# Side-chain changes in a nanobody directed at a DUF5072 protein

The target was a DUF5072 domain-containing protein from Bacilli, or possibly one domain of it: MIKKLSFTTVLAAVIKTVKAGTELECYDLVPSDEDYPYYAAEIIGQIPDPSKTMWKERYQIVIHAFADGSNGSVALFEIIDNLAEAMTMAIELPAGYELIMQTPTGVQQIYDEADGSKHAIMGYDFTIFYGFKTKI

The starting binder was a nanobody (VHH) of 120 residues: QVKLQQSGGGLVQPGGSLRLSCAASESIFSLDKLGWYRQAPGNQRELVATIGGKGKTTYADSVKGRFTISRDNAKNTVYLQMNNLEPGDTAVYYCNLRRRERSFRIYDYWGQGTQVTVSS

Backbone model:
Amino acid sequence: MIKKLSFTTVLAAVIKTVKAGTELECYDLVPSDEDYPYYAAEIIGQIPDPSKTMWKERYQIVIHAFADGSNGSVALFEIIDNLAEAMTMAIELPAGYELIMQTPTGVQQIYDEADGSKHAIMGYDFTIFYGFKTKI
Amino acid sequence: QVKLQQSGGGLVQPGGSLRLSCAASESIFSLDKLGWYRQAPGNQRELVATIGGKGKTTYADSVKGRFTISRDNAKNTVYLQMNNLEPGDTAVYYCNLRRRERSFRIYDYWGQGTQVTVSS
Repeated sequence: MIKKLSFTTVLAAVIKTVKAGTELECYDLVPSDEDYPYYAAEIIGQIPDPSKTMWKERYQIVIHAFADGSNGSVALFEIIDNLAEAMTMAIELPAGYELIMQTPTGVQQIYDEADGSKHAIMGYDFTIFYGFKTKI
Repeated sequence: QVKLQQSGGGLVQPGGSLRLSCAASESIFSLDKLGWYRQAPGNQRELVATIGGKGKTTYADSVKGRFTISRDNAKNTVYLQMNNLEPGDTAVYYCNLRRRERSFRIYDYWGQGTQVTVSS
């Protein structure tokens, strides 16, 4: 029996990489009392992506960036760039799972929020191997 | 759709006290940010006080030490205790609920407004 990686483990690995590479907080549930800037990560999809010989899943993740907007977009653009740099580092997976590909899918949206903050959504795909197929 | 119903305003003498209440039509989430704003005639709406989900409060400098914001999530209500009222506190007071919804977008919900008048 071959087990694909749980959403929780994938999300935790992404959050760890973002925190380490940017030195900012990255949440899975955005708190109301924390000062900008920070990130938040969420899984938006999972798609089977097997090859002829391998079981693989493609996890679709967005990373939200939140920054103070009092000086326009400068603070937001800085943390977008910092995230892009951090995400050149591969996420770390537990034994038995291999990262086949980690692909940025771009800045999806930029919003002005009601509280005056700036909010960007950046997409990332992770193709993760979780076992070899049996020959038939 | 959250609806906010305010009560508790009125006319008071300088040095007096009032307590404003604002009841939500739905549960107030622990992650919601609640606040009070005010607007005097001819002025822009200004922040008076906020309270976050962990109880962190902020106050405008003009009301520090005199006003206290509190929340009772079990009663879906936010309060503003106003002490040592001054004529400069005369305004329409609005409660606000600020919530992150789908995709962490921020939405504001406003109460109908409550007149507070401080006159000698």

The site combined strands bearing the target's Y38, A40, H64, F66, Y111 and E113 with two acidic loop regions, one including D28, V30, S32, D33 and D35, the other A114 and D115. Residues are numbered sequentially along each chain, not by an antibody scheme. All structures and binding effects described here were computed, and none was measured experimentally. Each candidate was made from the working design, the best up to that point, and compared with it.

1. The first candidate changed L to M at position 34 in CDR1 and, in CDR3, F to H at position 104 and I to F at position 106. L34 had no stable contact, F104 lay against target V30, A40, H64 and F66, and I106 touched target E113 and D115, with a backbone hydrogen bond to E113. Predicted binding was essentially unchanged, and the starting design was kept. H104 retained target A40 and H64 and hydrogen-bonded to the backbone of D28, while F106 met target F66 and E113. Gains and losses may have balanced.

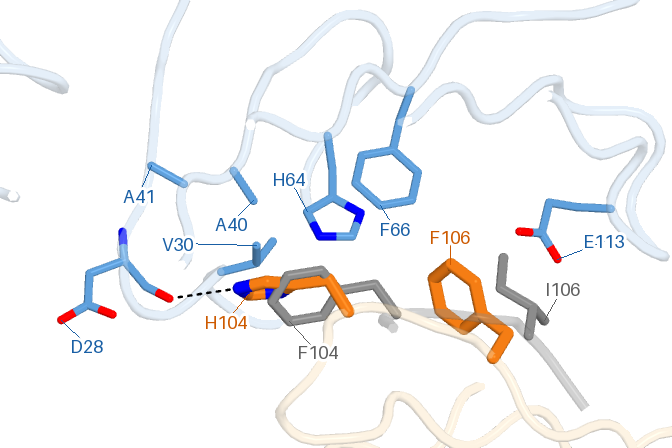
F to H at position 104 and I to F at position 106, with old side chains gray, new ones orange, and target residues including D28, H64 and F66 blue. In every panel, a dashed line is a polar contact in that particular model; the discussion ignores those that don't recur across predictions.

2. R to P at position 102, a CDR3 residue without lasting target contact, was paired with I to F at position 106, which had rested on target E113 and D115. The candidate ranked lower. It could not be placed reliably on the target, so no contacts were available to explain the loss.

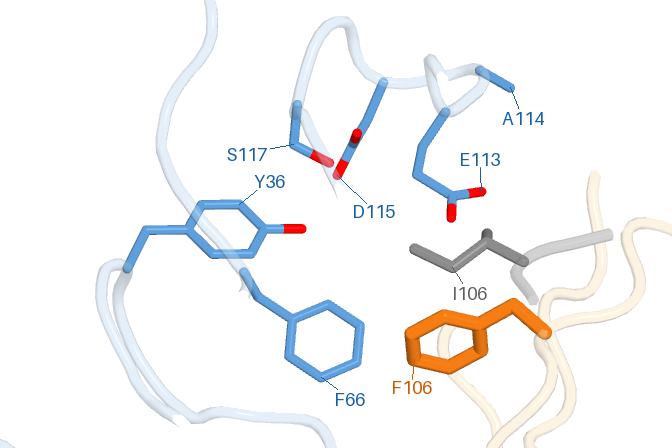
I to F at position 106, with target F66, E113 and D115.

3. Two binder aspartates were replaced: D to P at position 32 in CDR1 and D to A at position 108 in CDR3. They had only grazed target S32 and A114, respectively. Predicted binding was much weaker, and the binding mode was uncertain. Proline restricts the backbone and may have distorted CDR1, although either change could have been responsible.

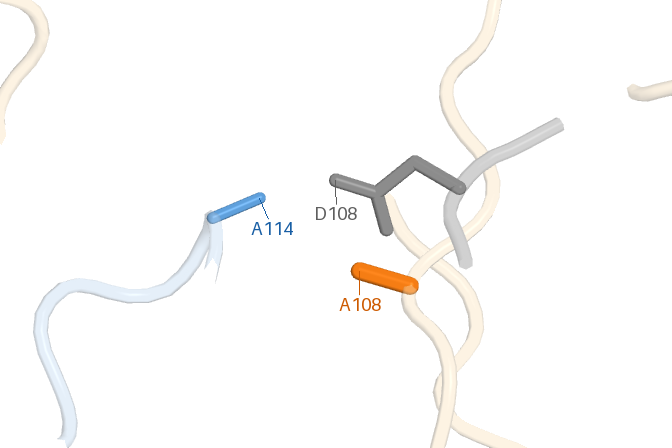
D to A at position 108, beside target A114.

4. This candidate carried G to T at position 53 in CDR2 and F to Y at position 104. G53 had made backbone hydrogen bonds to target S32 and D33, and F104 had covered the target patch around A40 and H64. It ranked far lower, with no dependable pose. A branched threonine may not have suited the turn, or the tyrosine hydroxyl may have crowded the patch.

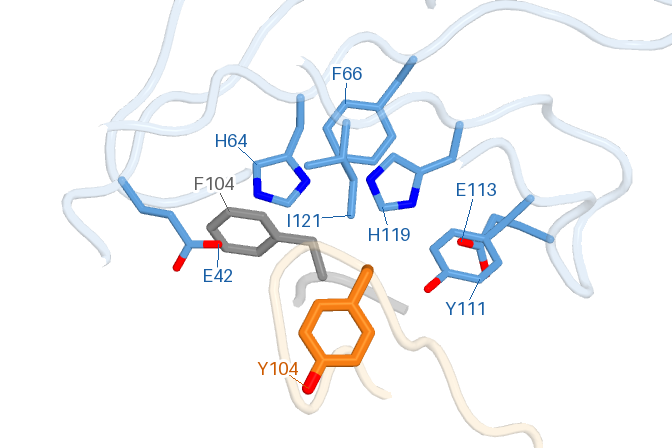
F to Y at position 104, overlaid on the working design's pose, with target E42, H64 and F66.

5. In CDR2, G to S at position 52 accompanied G to T at position 55. Both glycines had brushed target D33, and G52 also S32. By the model, the candidate was far less likely to bind, and its placement was unresolved. Glycine permits backbone angles that other residues disfavor, which this turn may have needed.

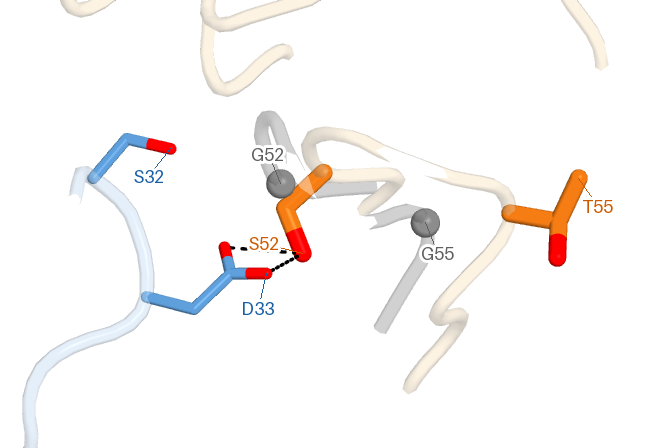
G to S at position 52 and G to T at position 55, near target S32 and D33.

6. The next changes were K to R at position 33 in CDR1 and R to K at position 100 in CDR3. K33 had lightly touched target S32, while R100 lay on target V30 and F66 and hydrogen-bonded to Y36 and Y38. Predicted binding was sharply reduced, and no convincing complex emerged. Both charges were preserved, so shape or hydrogen bonding probably mattered, perhaps that of the flat guanidinium group of R100.

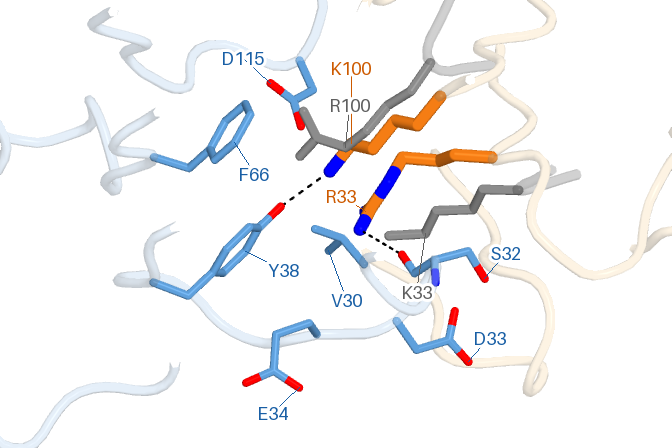
R to K at position 100 and K to R at position 33, with target V30, S32, Y38 and F66.

7. F to Y at position 104 was combined with R to H at position 105. F104 had occupied the target patch around H64, and its neighbor R105 had leaned on target Y111 and formed a salt bridge with E113. The candidate was predicted to bind much more weakly and had no clear orientation. Histidine, shorter and mostly neutral, would be unlikely to preserve that bridge, though the tyrosine may also have contributed.

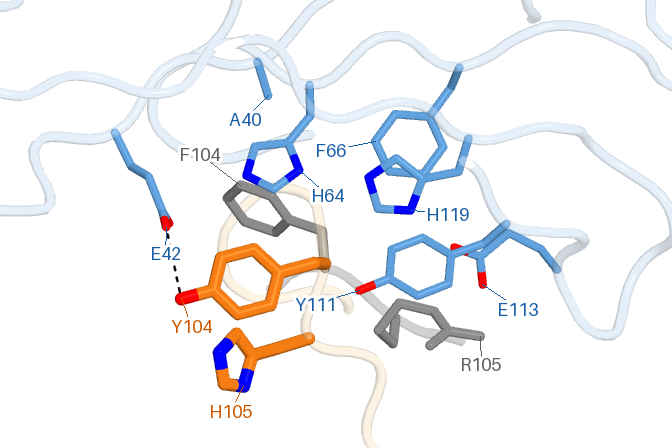
F to Y at position 104 and R to H at position 105, with target H64, Y111 and E113.

8. L to Y at position 31 in CDR1 came with S to R at position 103 in CDR3. L31 had contacted target L29, and S103 had just reached target E42, H64 and H119. This candidate ranked far below the working design. Its geometry was unreliable, but both replacements were larger, making crowding a plausible cause.

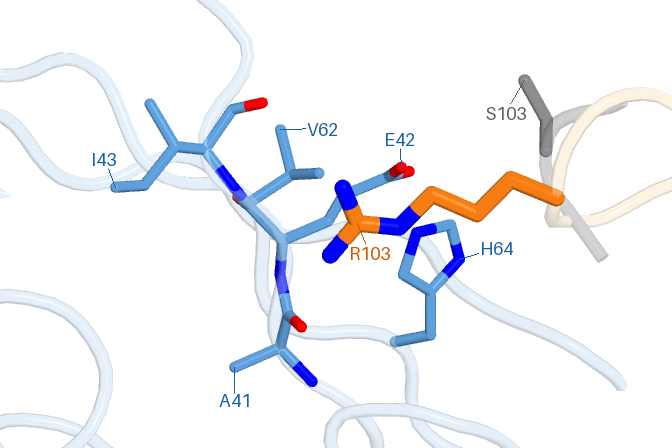
S to R at position 103, overlaid on the working design's pose, with target E42, V62 and H64.

9. Three changes were made together: L to I at position 31, S to D at position 103 and R to K at position 105. The old residues had, respectively, touched target L29, skimmed target E42 and paired with target E113. Predicted binding was greatly reduced, leaving no trustworthy pose. An aspartate near target E42 could have been repelled, but its effect was not isolated.

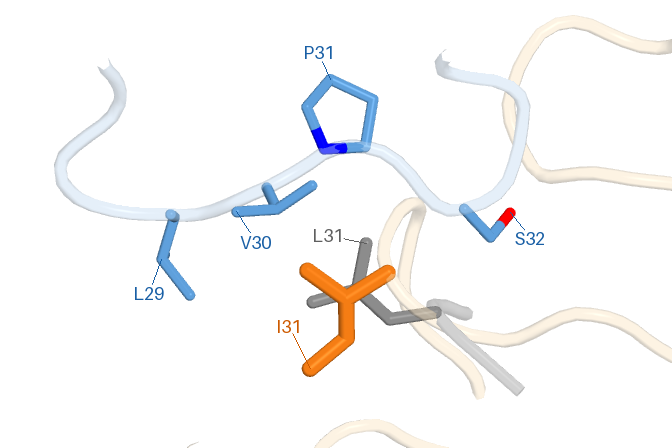
L to I at position 31, with target L29, V30, P31 and S32.

10. This candidate joined L to F at position 31, F to H at position 104 and Y to F at position 107. L31 had rested on target L29 and F104 on target V30, A40, H64 and F66, while Y107 in CDR3 had no regular partner. It was predicted to bind more tightly and became the working design. In a shifted pose, H104 lay on target A40 and H64 and hydrogen-bonded to the D28 backbone, and neither new phenylalanine made persistent contact. Binder K33 gained a salt bridge with target D115, and binder G55 a backbone hydrogen bond to target D33, although R100 lost its bond to target Y36. The new polar contacts may have helped, but H104 had also appeared in candidate 1 without a net gain.

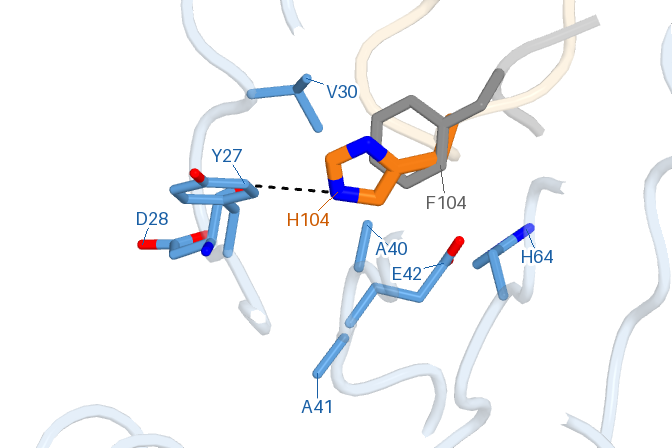
F to H at position 104, with target D28, A40 and H64.

11. The changes were G to A at position 52, G to D at position 55 and, in CDR3, R to H at position 98. G55 had bonded through its backbone to target D33, while G52 and R98 had marginal contact with target D33 and Y36, respectively. The candidate ranked much lower and could not be positioned with confidence. Possible causes included a strained CDR2 turn and a less positive binder facing acidic loops.

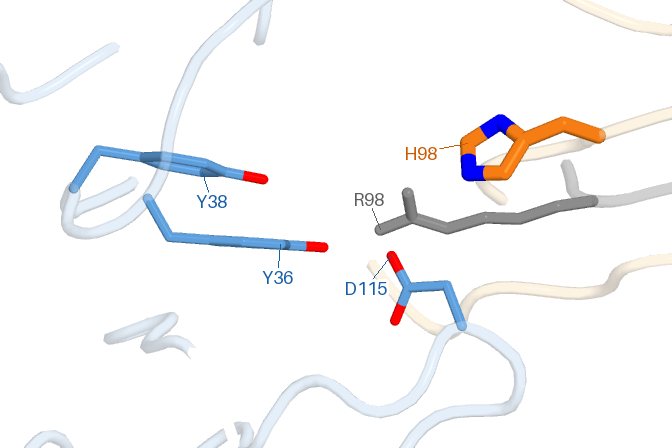
R to H at position 98, with target Y36, Y38 and D115.

12. R to P at position 102 and I to F at position 106 were applied to the current working design. Here R102 had no consistent contact, and I106 lay against target F66 and E113. Predicted binding was stronger, and both changes were carried forward. F106 kept the same partners, and P102 had none. Binder R98 gained a salt bridge with target D115, and R105 settled against target Y111. The aromatic ring may have fitted target F66 better, or proline may have steadied CDR3. The same pair had ranked lower in candidate 2, so its value depended on the surrounding sequence.

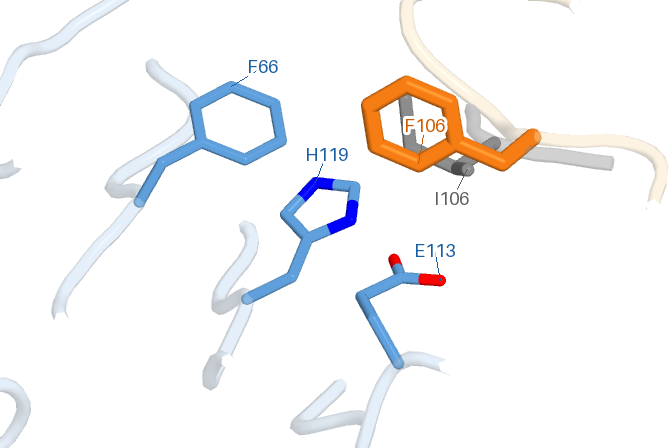
I to F at position 106, with target F66, E113 and H119.

13. L to M at position 34 was tried with T to I at position 57 in CDR2. Neither old residue had engaged the target steadily. Predicted binding was reduced. The replacements likewise made no steady contact, but framework Y37 lost its hydrogen bond to the backbone of target A114 while other contacts appeared. Any effect was probably indirect.

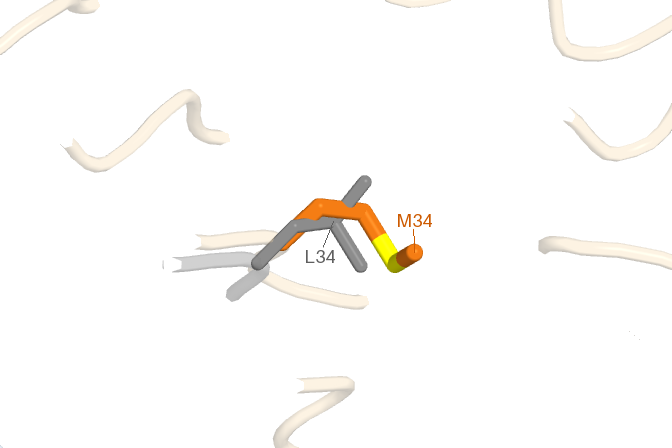
L to M at position 34, with no target residue near enough to draw.

14. G to R at position 55 was paired with D to M at position 108. The G55 backbone had bonded to target D33, and D108 had sat near the like charge of target E113. The model made this candidate far less likely to bind and gave it no settled pose. Charge alone would have favored both changes, which suggested that the glycine, the aspartate or both supported loop shape.

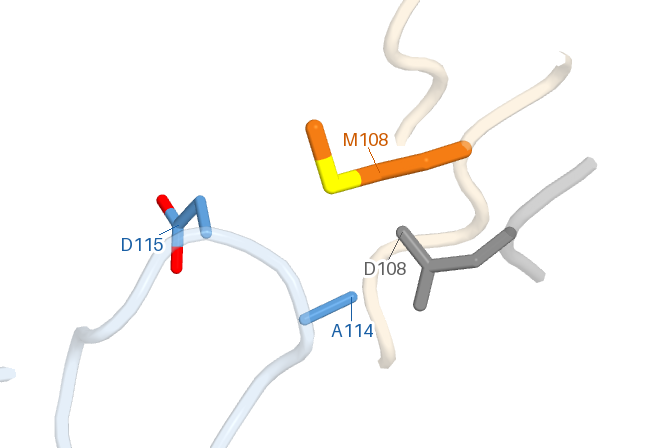
D to M at position 108, near target A114 and D115.

15. H to L at position 104 accompanied F to I at position 106. H104 had engaged target D28, A40 and H64, and F106 target F66 and E113. The candidate ranked lower. The pose moved, with L104 touching target H64 and F66 but lacking the D28 bond, and I106 contacting target E113 and D115. Binder K33 lost its bridge to target D115, and Y37 its hold on target A114. The aliphatic pair may have seated the nanobody less favorably against that loop.

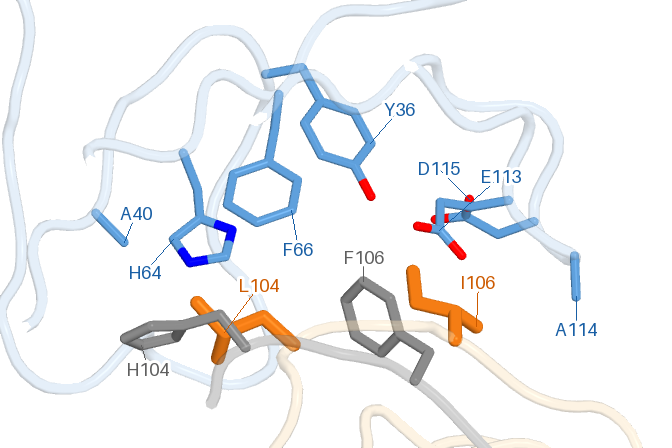
H to L at position 104 and F to I at position 106, with target H64, F66, E113 and D115.

16. Within CDR1, F to A at position 29 was combined with L to M at position 34. Neither residue had been in sustained contact with the target. Predicted binding was improved, and the candidate became the working design. The new residues also lacked steady partners, so contacts did not explain the gain. Altered packing within the nanobody was possible, although M34 had brought no net benefit alongside the other changes in candidates 1 and 13.

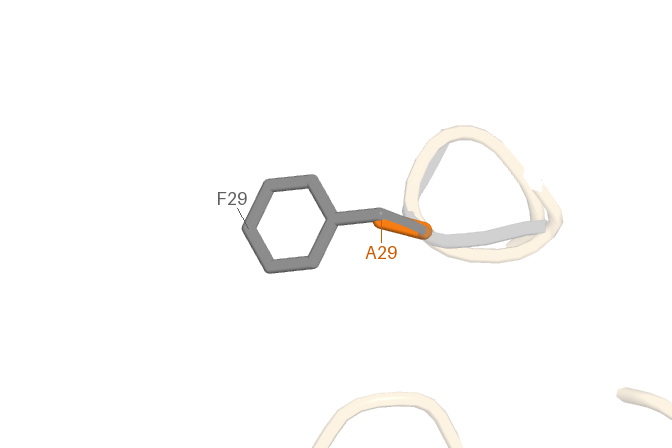
F to A at position 29, with no target residue close enough to show.

Candidate 16 was the best overall and ranked far above the start. It carried A29, F31, M34, P102, H104, F106 and F107, and its interface was modelled with confidence. Its sequence was: QVKLQQSGGGLVQPGGSLRLSCAASESIASFDKMGWYRQAPGNQRELVATIGGKGKTTYADSVKGRFTISRDNAKNTVYLQMNNLEPGDTAVYYCNLRRREPSHRFFDYWGQGTQVTVSS

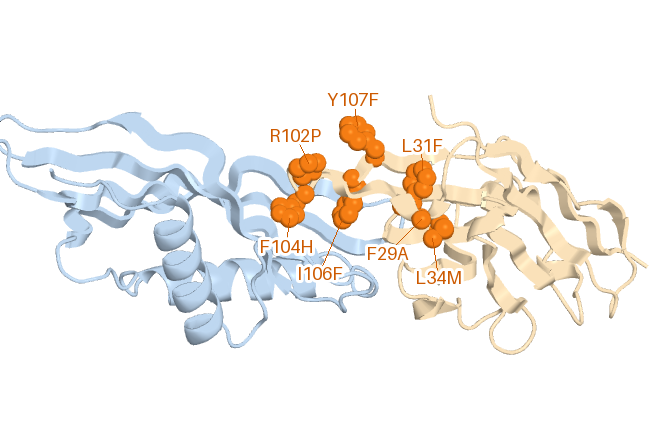
The final complex, with the target pale blue, the binder pale orange, and side chains that differ from the start as orange spheres.

Taken together, the predictions favored a CDR3 that covered the target's strands with rings and arginines. H104 lay on target A40 and H64, F106 on target F66 and E113, R100 on target V30 and Y38, and R105 on target Y111, while the small S103 made a backbone hydrogen bond to target H64. At the acidic loops they favored positive side chains and backbone hydrogen bonds. Binder K33 and R98 paired with target D115, and binder K56 with target D35, while the glycine-rich CDR2 turn held target D33. The framework aromatics Y37 and W110 covered target A114.

The predictions disfavored candidates that replaced the binder's glycines at 52, 53 or 55, its arginines at 98, 100 or 105, or D108, as well as those with a charge at 103 or with tyrosine or leucine at 104. Because changes always came in groups, these cautions apply most firmly to the combinations tried, and a pair disfavored in one sequence could be favored in another.